The binder covers a surface formed by one largely nonpolar helix of the target and the more polar strands and loops beside it. The target is a pyridoxamine 5'-phosphate oxidase N-terminal domain-containing protein from Actinomycetes, and the binder is a 63-residue minibinder with three helices. All structures and outcomes here are computed, not measured.

Target sequence: MTPQELSVLADETYVSLTTFRKSGDAVRTAVWIVADGDRLLVTTAPTSGKVKRLGHTTRVELTPCDMRGTLTEGAATVSATATVLSDDETLAAMDAALTRKYGAKYTAIRLAQKVRGTAGQSVAVEVRG

Starting binder sequence: QRVTAAEVRLVARVFRDDPDALLAFVRQERGRDDDEPGGFSLEEARAEMRRVIRELIRRVLAQ

Computed backbone of the complex, before any changes:
Amino acid sequence: MTPQELSVLADETYVSLTTFRKSGDAVRTAVWIVADGDRLLVTTAPTSGKVKRLGHTTRVELTPCDMRGTLTEGAATVSATATVLSDDETLAAMDAALTRKYGAKYTAIRLAQKVRGTAGQSVAVEVRG
Amino acid sequence: QRVTAAEVRLVARVFRDDPDALLAFVRQERGRDDDEPGGFSLEEARAEMRRVIRELIRRVLAQ
Repeated sequence: MTPQELSVLADETYVSLTTFRKSGDAVRTAVWIVADGDRLLVTTAPTSGKVKRLGHTTRVELTPCDMRGTLTEGAATVSATATVLSDDETLAAMDAALTRKYGAKYTAIRLAQKVRGTAGQSVAVEVRG
Repeated sequence: QRVTAAEVRLVARVFRDDPDALLAFVRQERGRDDDEPGGFSLEEARAEMRRVIRELIRRVLAQ
């Protein structure tokens, strides 16, 4: 993933994040995405299949998409490496970046997660080139 | 920390007016994007959010 590819992806409202099952099967999920310096960050539940699949392989692909996950026509697919991070500094950086990019939408999600208690905890998927 | 009436109004407004935020919330909370083809219906997302908003209101009214 080049700096130019990172910048393009960071400007997208939604990105289709491809992770892979142990079988090699691709799984695409529409995600919110933010830049943090030379990395991209994705918020997800620690129990999500994205986290489970990243335990088998760090290989990912990213493609601009709409809110339903339909890939943007003509958009390039970016290959990258992803790891799951849960340290306080990364989670705080991700929270700040999501707040700047998504504003009231992200704030509303965080408030709604308070109703769900610890089930609303998040981890960061760090994406690098 | 306690939830305020203003915060409940914010949640209700955002999820009423923006189906993207509603889908993002459900996708993050359920993890269904991982194992199920077809994903999560907007109708199911709305039902889940109504339950969340009722609980937020209950917390505000409790003090």

At the start, the binder's Val11, Val14, Phe15, Phe25, Val52 and Leu56 lie against the target helix running from Ala104 to Arg116. The binder's second helix also reaches the target's Tyr14, Trp32 and Met67, while its Asp33 and neighboring Asp34 pair with the target's Lys50 and Arg53. Each candidate is made from the best design so far.

What does L10Y+V14K do to the starting design? The candidate ranks lower. Binder Leu10 only grazes the target, whereas Val14 rests against the target's Ala104, Lys105 and Ala108. No reliable pose emerges for the new side chains. A lysine may fit poorly beside two alanines and another lysine, but its effect cannot be separated from the tyrosine's.

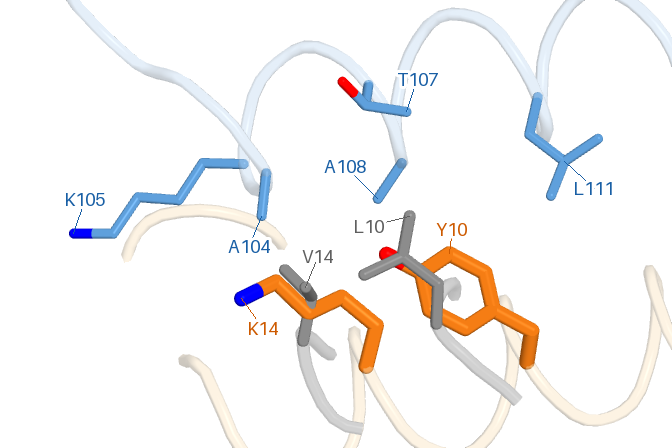
V14K and L10Y are shown with target Ala104, Lys105, Thr107, Ala108 and Leu111, with old side chains in gray, new ones in orange and target residues in blue. Only one of the repeated predictions is pictured each time, with dashes for its possible hydrogen bonds; the text goes by what most predictions agree on, which may be fewer bonds.

How does R2N+F15M+V52E fare? Computed binding goes down sharply. Binder Arg2 has no lasting contact, but Phe15 lies on target Ala108 and Ile109, and Val52 on target Ala112. The candidate cannot be placed with confidence. Removing an aromatic ring and adding a charge plausibly both disturb this nonpolar patch.

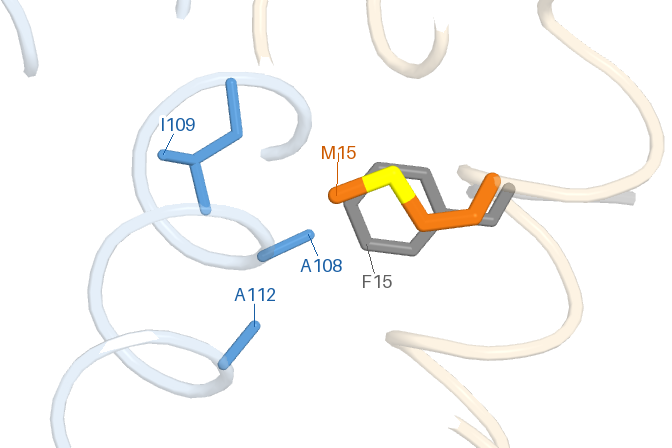
F15M is shown beside target Ala108, Ile109 and Ala112.

Where does V14M+R59I rank? It ranks lower than the start. Binder Arg59 originally touches target Val115 and hydrogen-bonds to its backbone, a bond that an isoleucine side chain cannot make. Methionine is also longer and more flexible than the valine it replaces. Either could matter, and the new pose is too uncertain to say which.

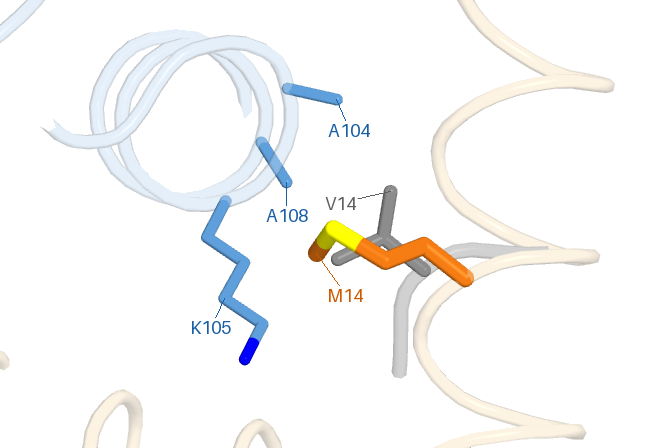
V14M appears with target Ala104, Lys105 and Ala108.

What follows from D20T+L56N? Predicted affinity decreases greatly. Binder Asp20 starts against target Tyr14 and Met67, and Leu56 against target Val115. There is no dependable pose for the candidate, but asparagine puts a polar amide where leucine offers a hydrocarbon surface, which probably suits the target's valine less well.

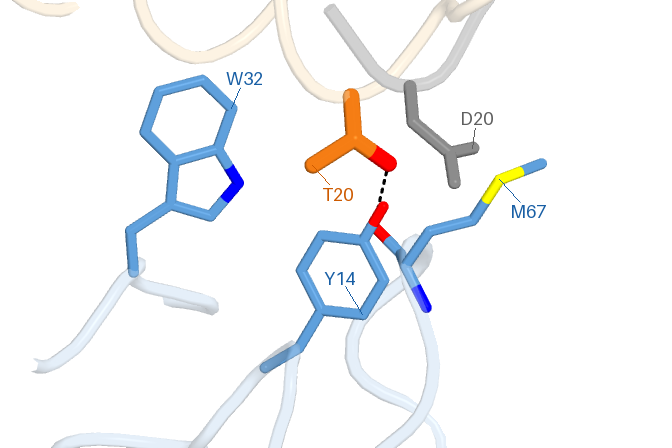
D20T is drawn near target Tyr14, Trp32 and Met67.

How does the design respond to V14Y+E29M? It ranks far lower. Methionine cannot reproduce the hydrogen bond from binder Glu29 to target Gln113, and tyrosine may crowd the spot where Val14 meets the target helix. Both readings are inferences, since the new contacts are unresolved.

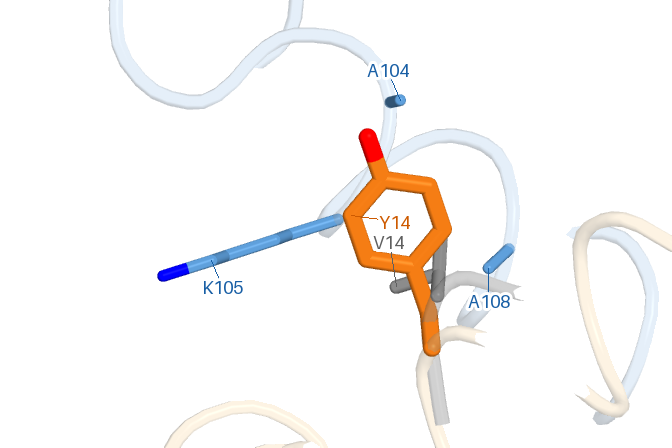
V14Y is shown against target Ala104, Lys105 and Ala108.

What is the effect of V14A+F15M+E48F? Computed binding falls a long way. The mutations alter two neighboring binder side chains that touch target Ala108, and remove the charge that pairs binder Glu48 with target Arg116. No trustworthy pose results. Poorer packing and the missing salt bridge may both contribute.

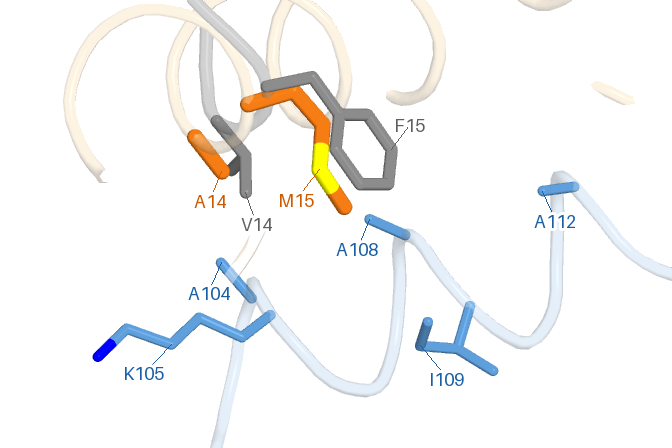
V14A and F15M appear with target Ala104, Lys105, Ala108, Ile109 and Ala112.

What happens with F15N+M49Y+E55Y? There is a large decrease in predicted affinity. Binder Met49 has no consistent target partner, while Glu55 leans on target Val115. Asparagine seems a poor substitute for the Phe15 ring over target Ala108 and Ile109, although three mutations and an uncertain pose leave the cause open.

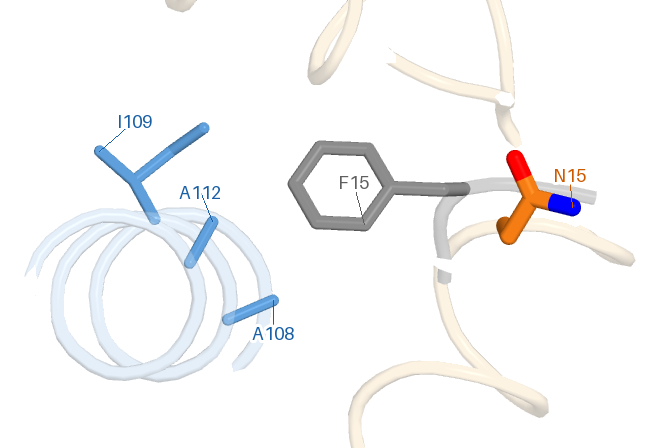
F15N is drawn with target Ala108, Ile109 and Ala112.

How does R27E+V52G compare with the best design so far? It ranks much lower. Binder Arg27 donates a hydrogen bond to the backbone of target Met67, and glutamate cannot take over as donor. Glycine removes the binder side chain covering target Ala112 and may also loosen the third helix. No firm pose is available to check these explanations.

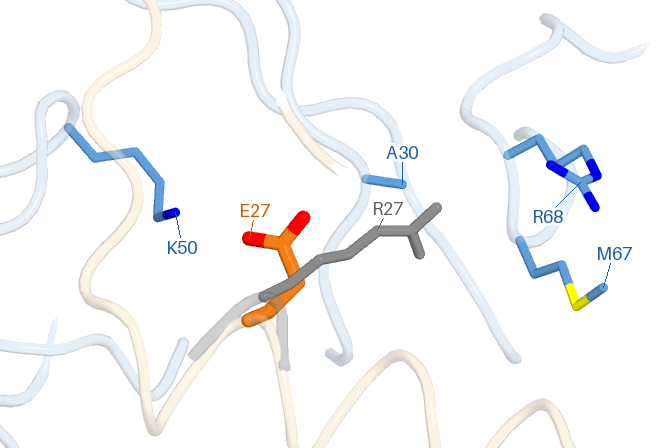
R27E is shown near target Ala30, Lys50, Met67 and Arg68.

What comes of V14A+A21G+D34G? Computed binding goes down. Binder Val14 and Ala21 both touch target Lys105, while Asp34 bonds to the backbone of target Gly49 and pairs with target Arg53. All three side chains shrink or vanish, and without a settled pose the loss cannot be assigned to any one of them.

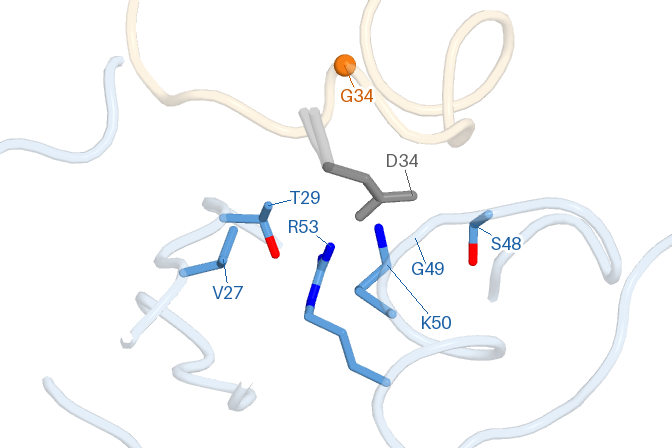
D34G appears among target Val27, Thr29, Ser48, Gly49, Lys50 and Arg53.

Where does F15V+D34Q+L56E land? The candidate ranks far below the start. Its contacts cannot be read reliably. Glutamine lacks the charge to pair with target Arg53, valine offers target Ile109 less surface than phenylalanine, and glutamate puts a charge at the position facing target Val115. The result fits a need for nonpolar packing at binder positions 15 and 56, without proving it.

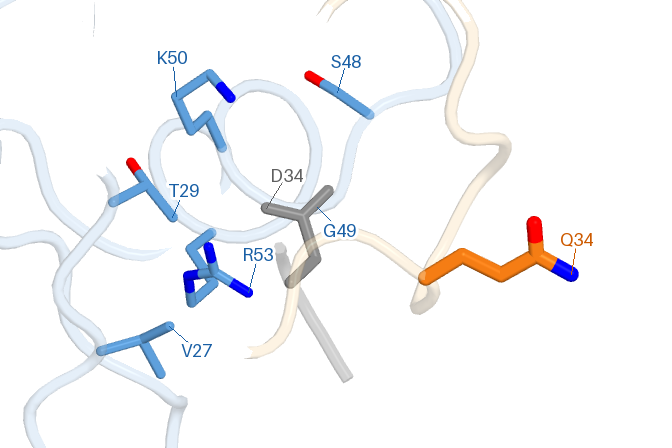
D34Q is shown with the variant laid onto the earlier design's pose, near target Thr29, Gly49, Lys50 and Arg53.

What does D20M+D35G change? Predicted affinity stays about the same. Binder Met20 keeps the contacts with target Tyr14 and Met67 and adds Ala30, while position 35 only skims the target either way. Binder Phe25 gains target Gln113, but binder Phe15, Ala21 and Ala24 lose their contacts with target Ala108, Lys105 and Trp32, respectively. The gains and losses may cancel, and neither mutation is kept.

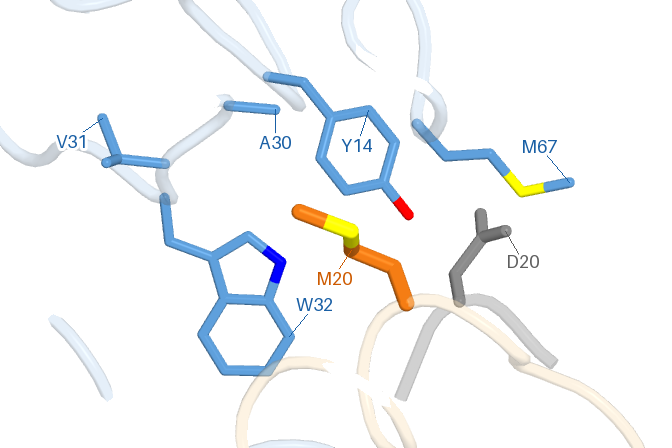
D20M is drawn with target Tyr14, Ala30, Val31, Trp32 and Met67.

How does A21R+E55D turn out? It ranks about level with the start, which remains the best design so far. Binder Arg21 has no stable contact where alanine touches target Lys105, and the shorter Asp55 still reaches target Val115. As the pose shifts, binder Leu10 settles on target Ala104 and Ala108, perhaps making up for packing lost by binder Val14, Phe15 and Asp18.

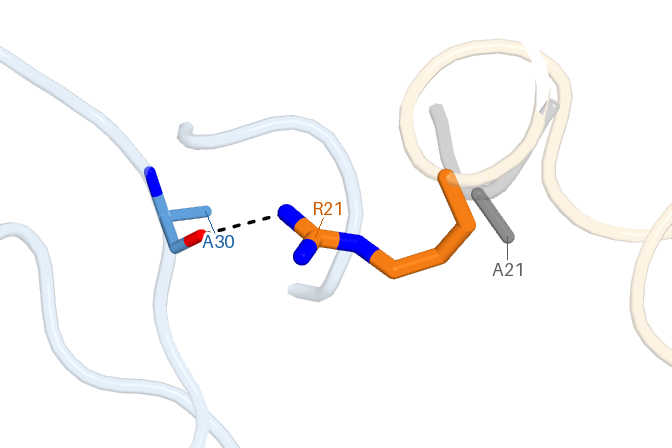
A21R is shown near target Ala30, with the old binder laid onto the new pose.

What results from Q28D+D34G? Computed binding goes up, and both mutations are carried forward. Binder Gln28 hydrogen-bonds to target Thr43, Gln113 and Ser122, whereas Asp28 bonds to target Thr44 and the Ala45 backbone and forms a salt bridge with Lys50. Binder Gly34 gives up the links to target Gly49 and Arg53. The pose moves, bringing binder Leu22 onto target Ala108 and Ile109 in place of Phe15. An acid seems well suited to the hydroxyl and positive charge around target Thr44 and Lys50, though neither mutation is tested alone.

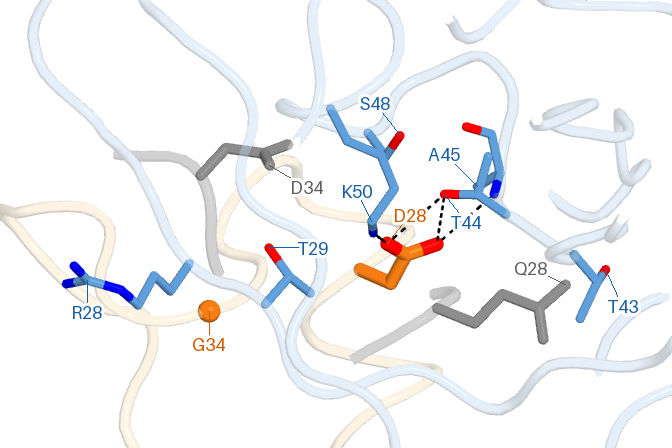
Q28D and D34G appear with target Arg28, Thr29, Thr43, Thr44, Ala45 and Lys50.

What does D20W+L56Y do on this background? Computed binding is essentially unchanged, and the mutations are not retained. Binder Trp20 keeps target Met67 and adds Arg68, while binder Tyr56 keeps target Val115 and adds Leu111. Both positions appear to have room for a ring, but the added contacts bring no clear predicted benefit.

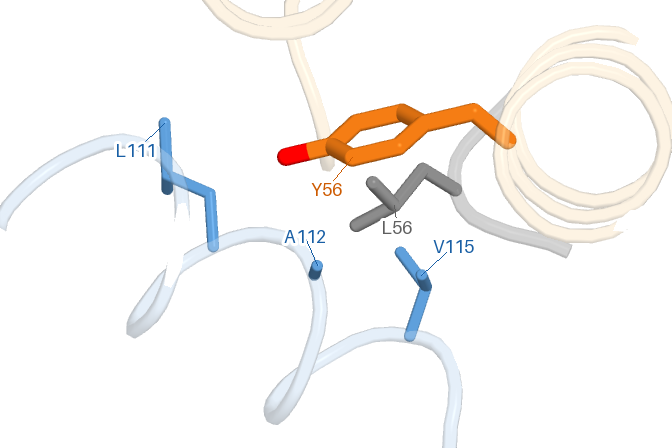
L56Y is drawn beside target Leu111, Ala112 and Val115.

How does D28Q+G31E+D33R fare? Predicted affinity increases greatly, making this the best design so far. The restored binder Gln28 hydrogen-bonds to target Gln113. Where Gly31 hardly meets the target, Glu31 takes over the hydrogen bond to target Thr44 and the salt bridge with Lys50, touches Ser48 and makes a backbone hydrogen bond with Thr47. The pose shifts again, with binder Phe15 covering target Ala108, Ile109 and Ala112 as Leu22 withdraws.

Binder position 33 loses its bonds to target Thr29, Gly49, Lys50 and Arg53, and the new arginine sits near the like charge of target Arg116, so its contacts do not explain the gain. The benefit may come from having an acid at target Lys50 and the phenylalanine on the target helix in this new pose, but no mutation can be credited separately.

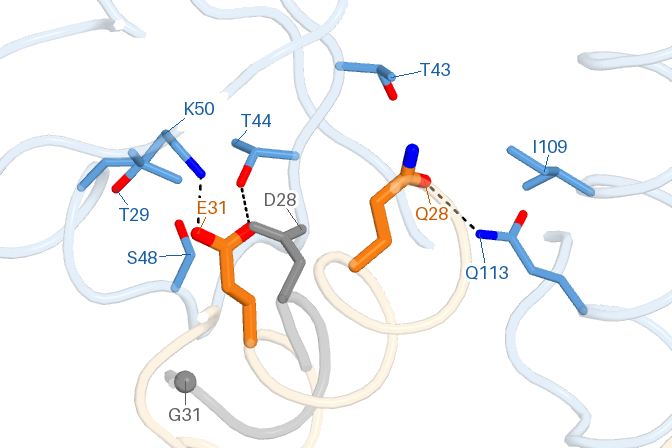
D28Q and G31E are shown with target Thr43, Thr44, Ser48, Lys50, Ile109 and Gln113.

What is the effect of E7D+D35E? The candidate ranks higher, and both mutations are kept. Each preserves a negative charge while changing side-chain length. Binder Asp7 touches target Leu111 as Glu7 does, position 35 has no regular contact before or after, and binder Ala21 loses target Trp32. These contacts do not account for the improvement.

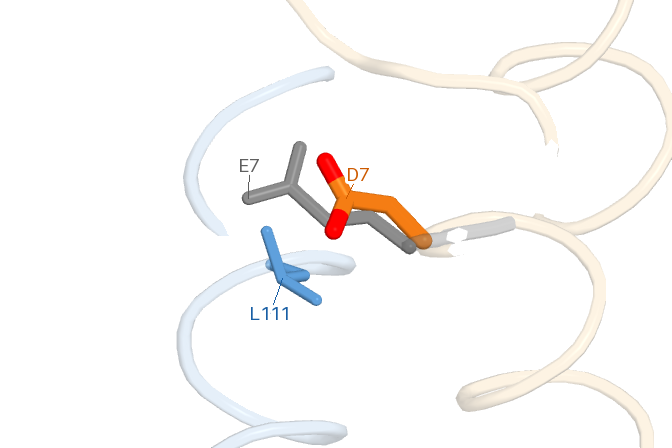
E7D appears next to target Leu111.

That candidate is the best overall. It ranks far above the start, with a confidently predicted interface, and carries E7D+G31E+D33R+D34G+D35E, position 28 having returned to glutamine.

Final binder sequence: QRVTAADVRLVARVFRDDPDALLAFVRQERERRGEEPGGFSLEEARAEMRRVIRELIRRVLAQ

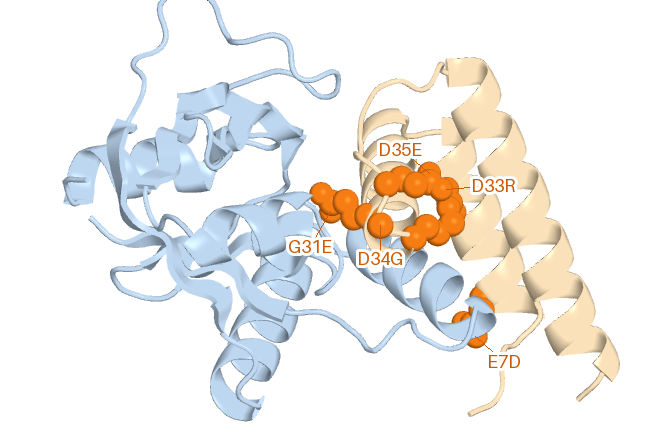
The whole final complex is shown with the target in pale blue, the binder in pale orange and the side chains that differ from the start as orange spheres.

Against this target, the predictions favor a nonpolar binder face along the helix bearing Ala108, Ile109, Leu111, Ala112 and Val115. Compact valines at binder positions 11, 14 and 52, phenylalanines at 15 and 25, and leucine or tyrosine at 56 supply it. Every candidate that alters Val14, Phe15 or Val52, or puts asparagine or glutamate at 56, ranks lower. Such mutations are best avoided, although each is seen only in combination with others.

On the polar side, the predictions favor an acid that reaches target Thr44 and Lys50, with the top design using binder Glu31 and leaving Gln28 to bond with target Gln113. Further binder acids meet the target's positive charges: Asp18 and Asp20 at Lys105, Glu36 at Arg53, and Glu29, Glu48 and Glu55 at Arg116. The original aspartates at binder positions 33 and 34 appear dispensable in this arrangement, and larger side chains at 20 or 21 are tolerated in earlier designs without raising predicted affinity.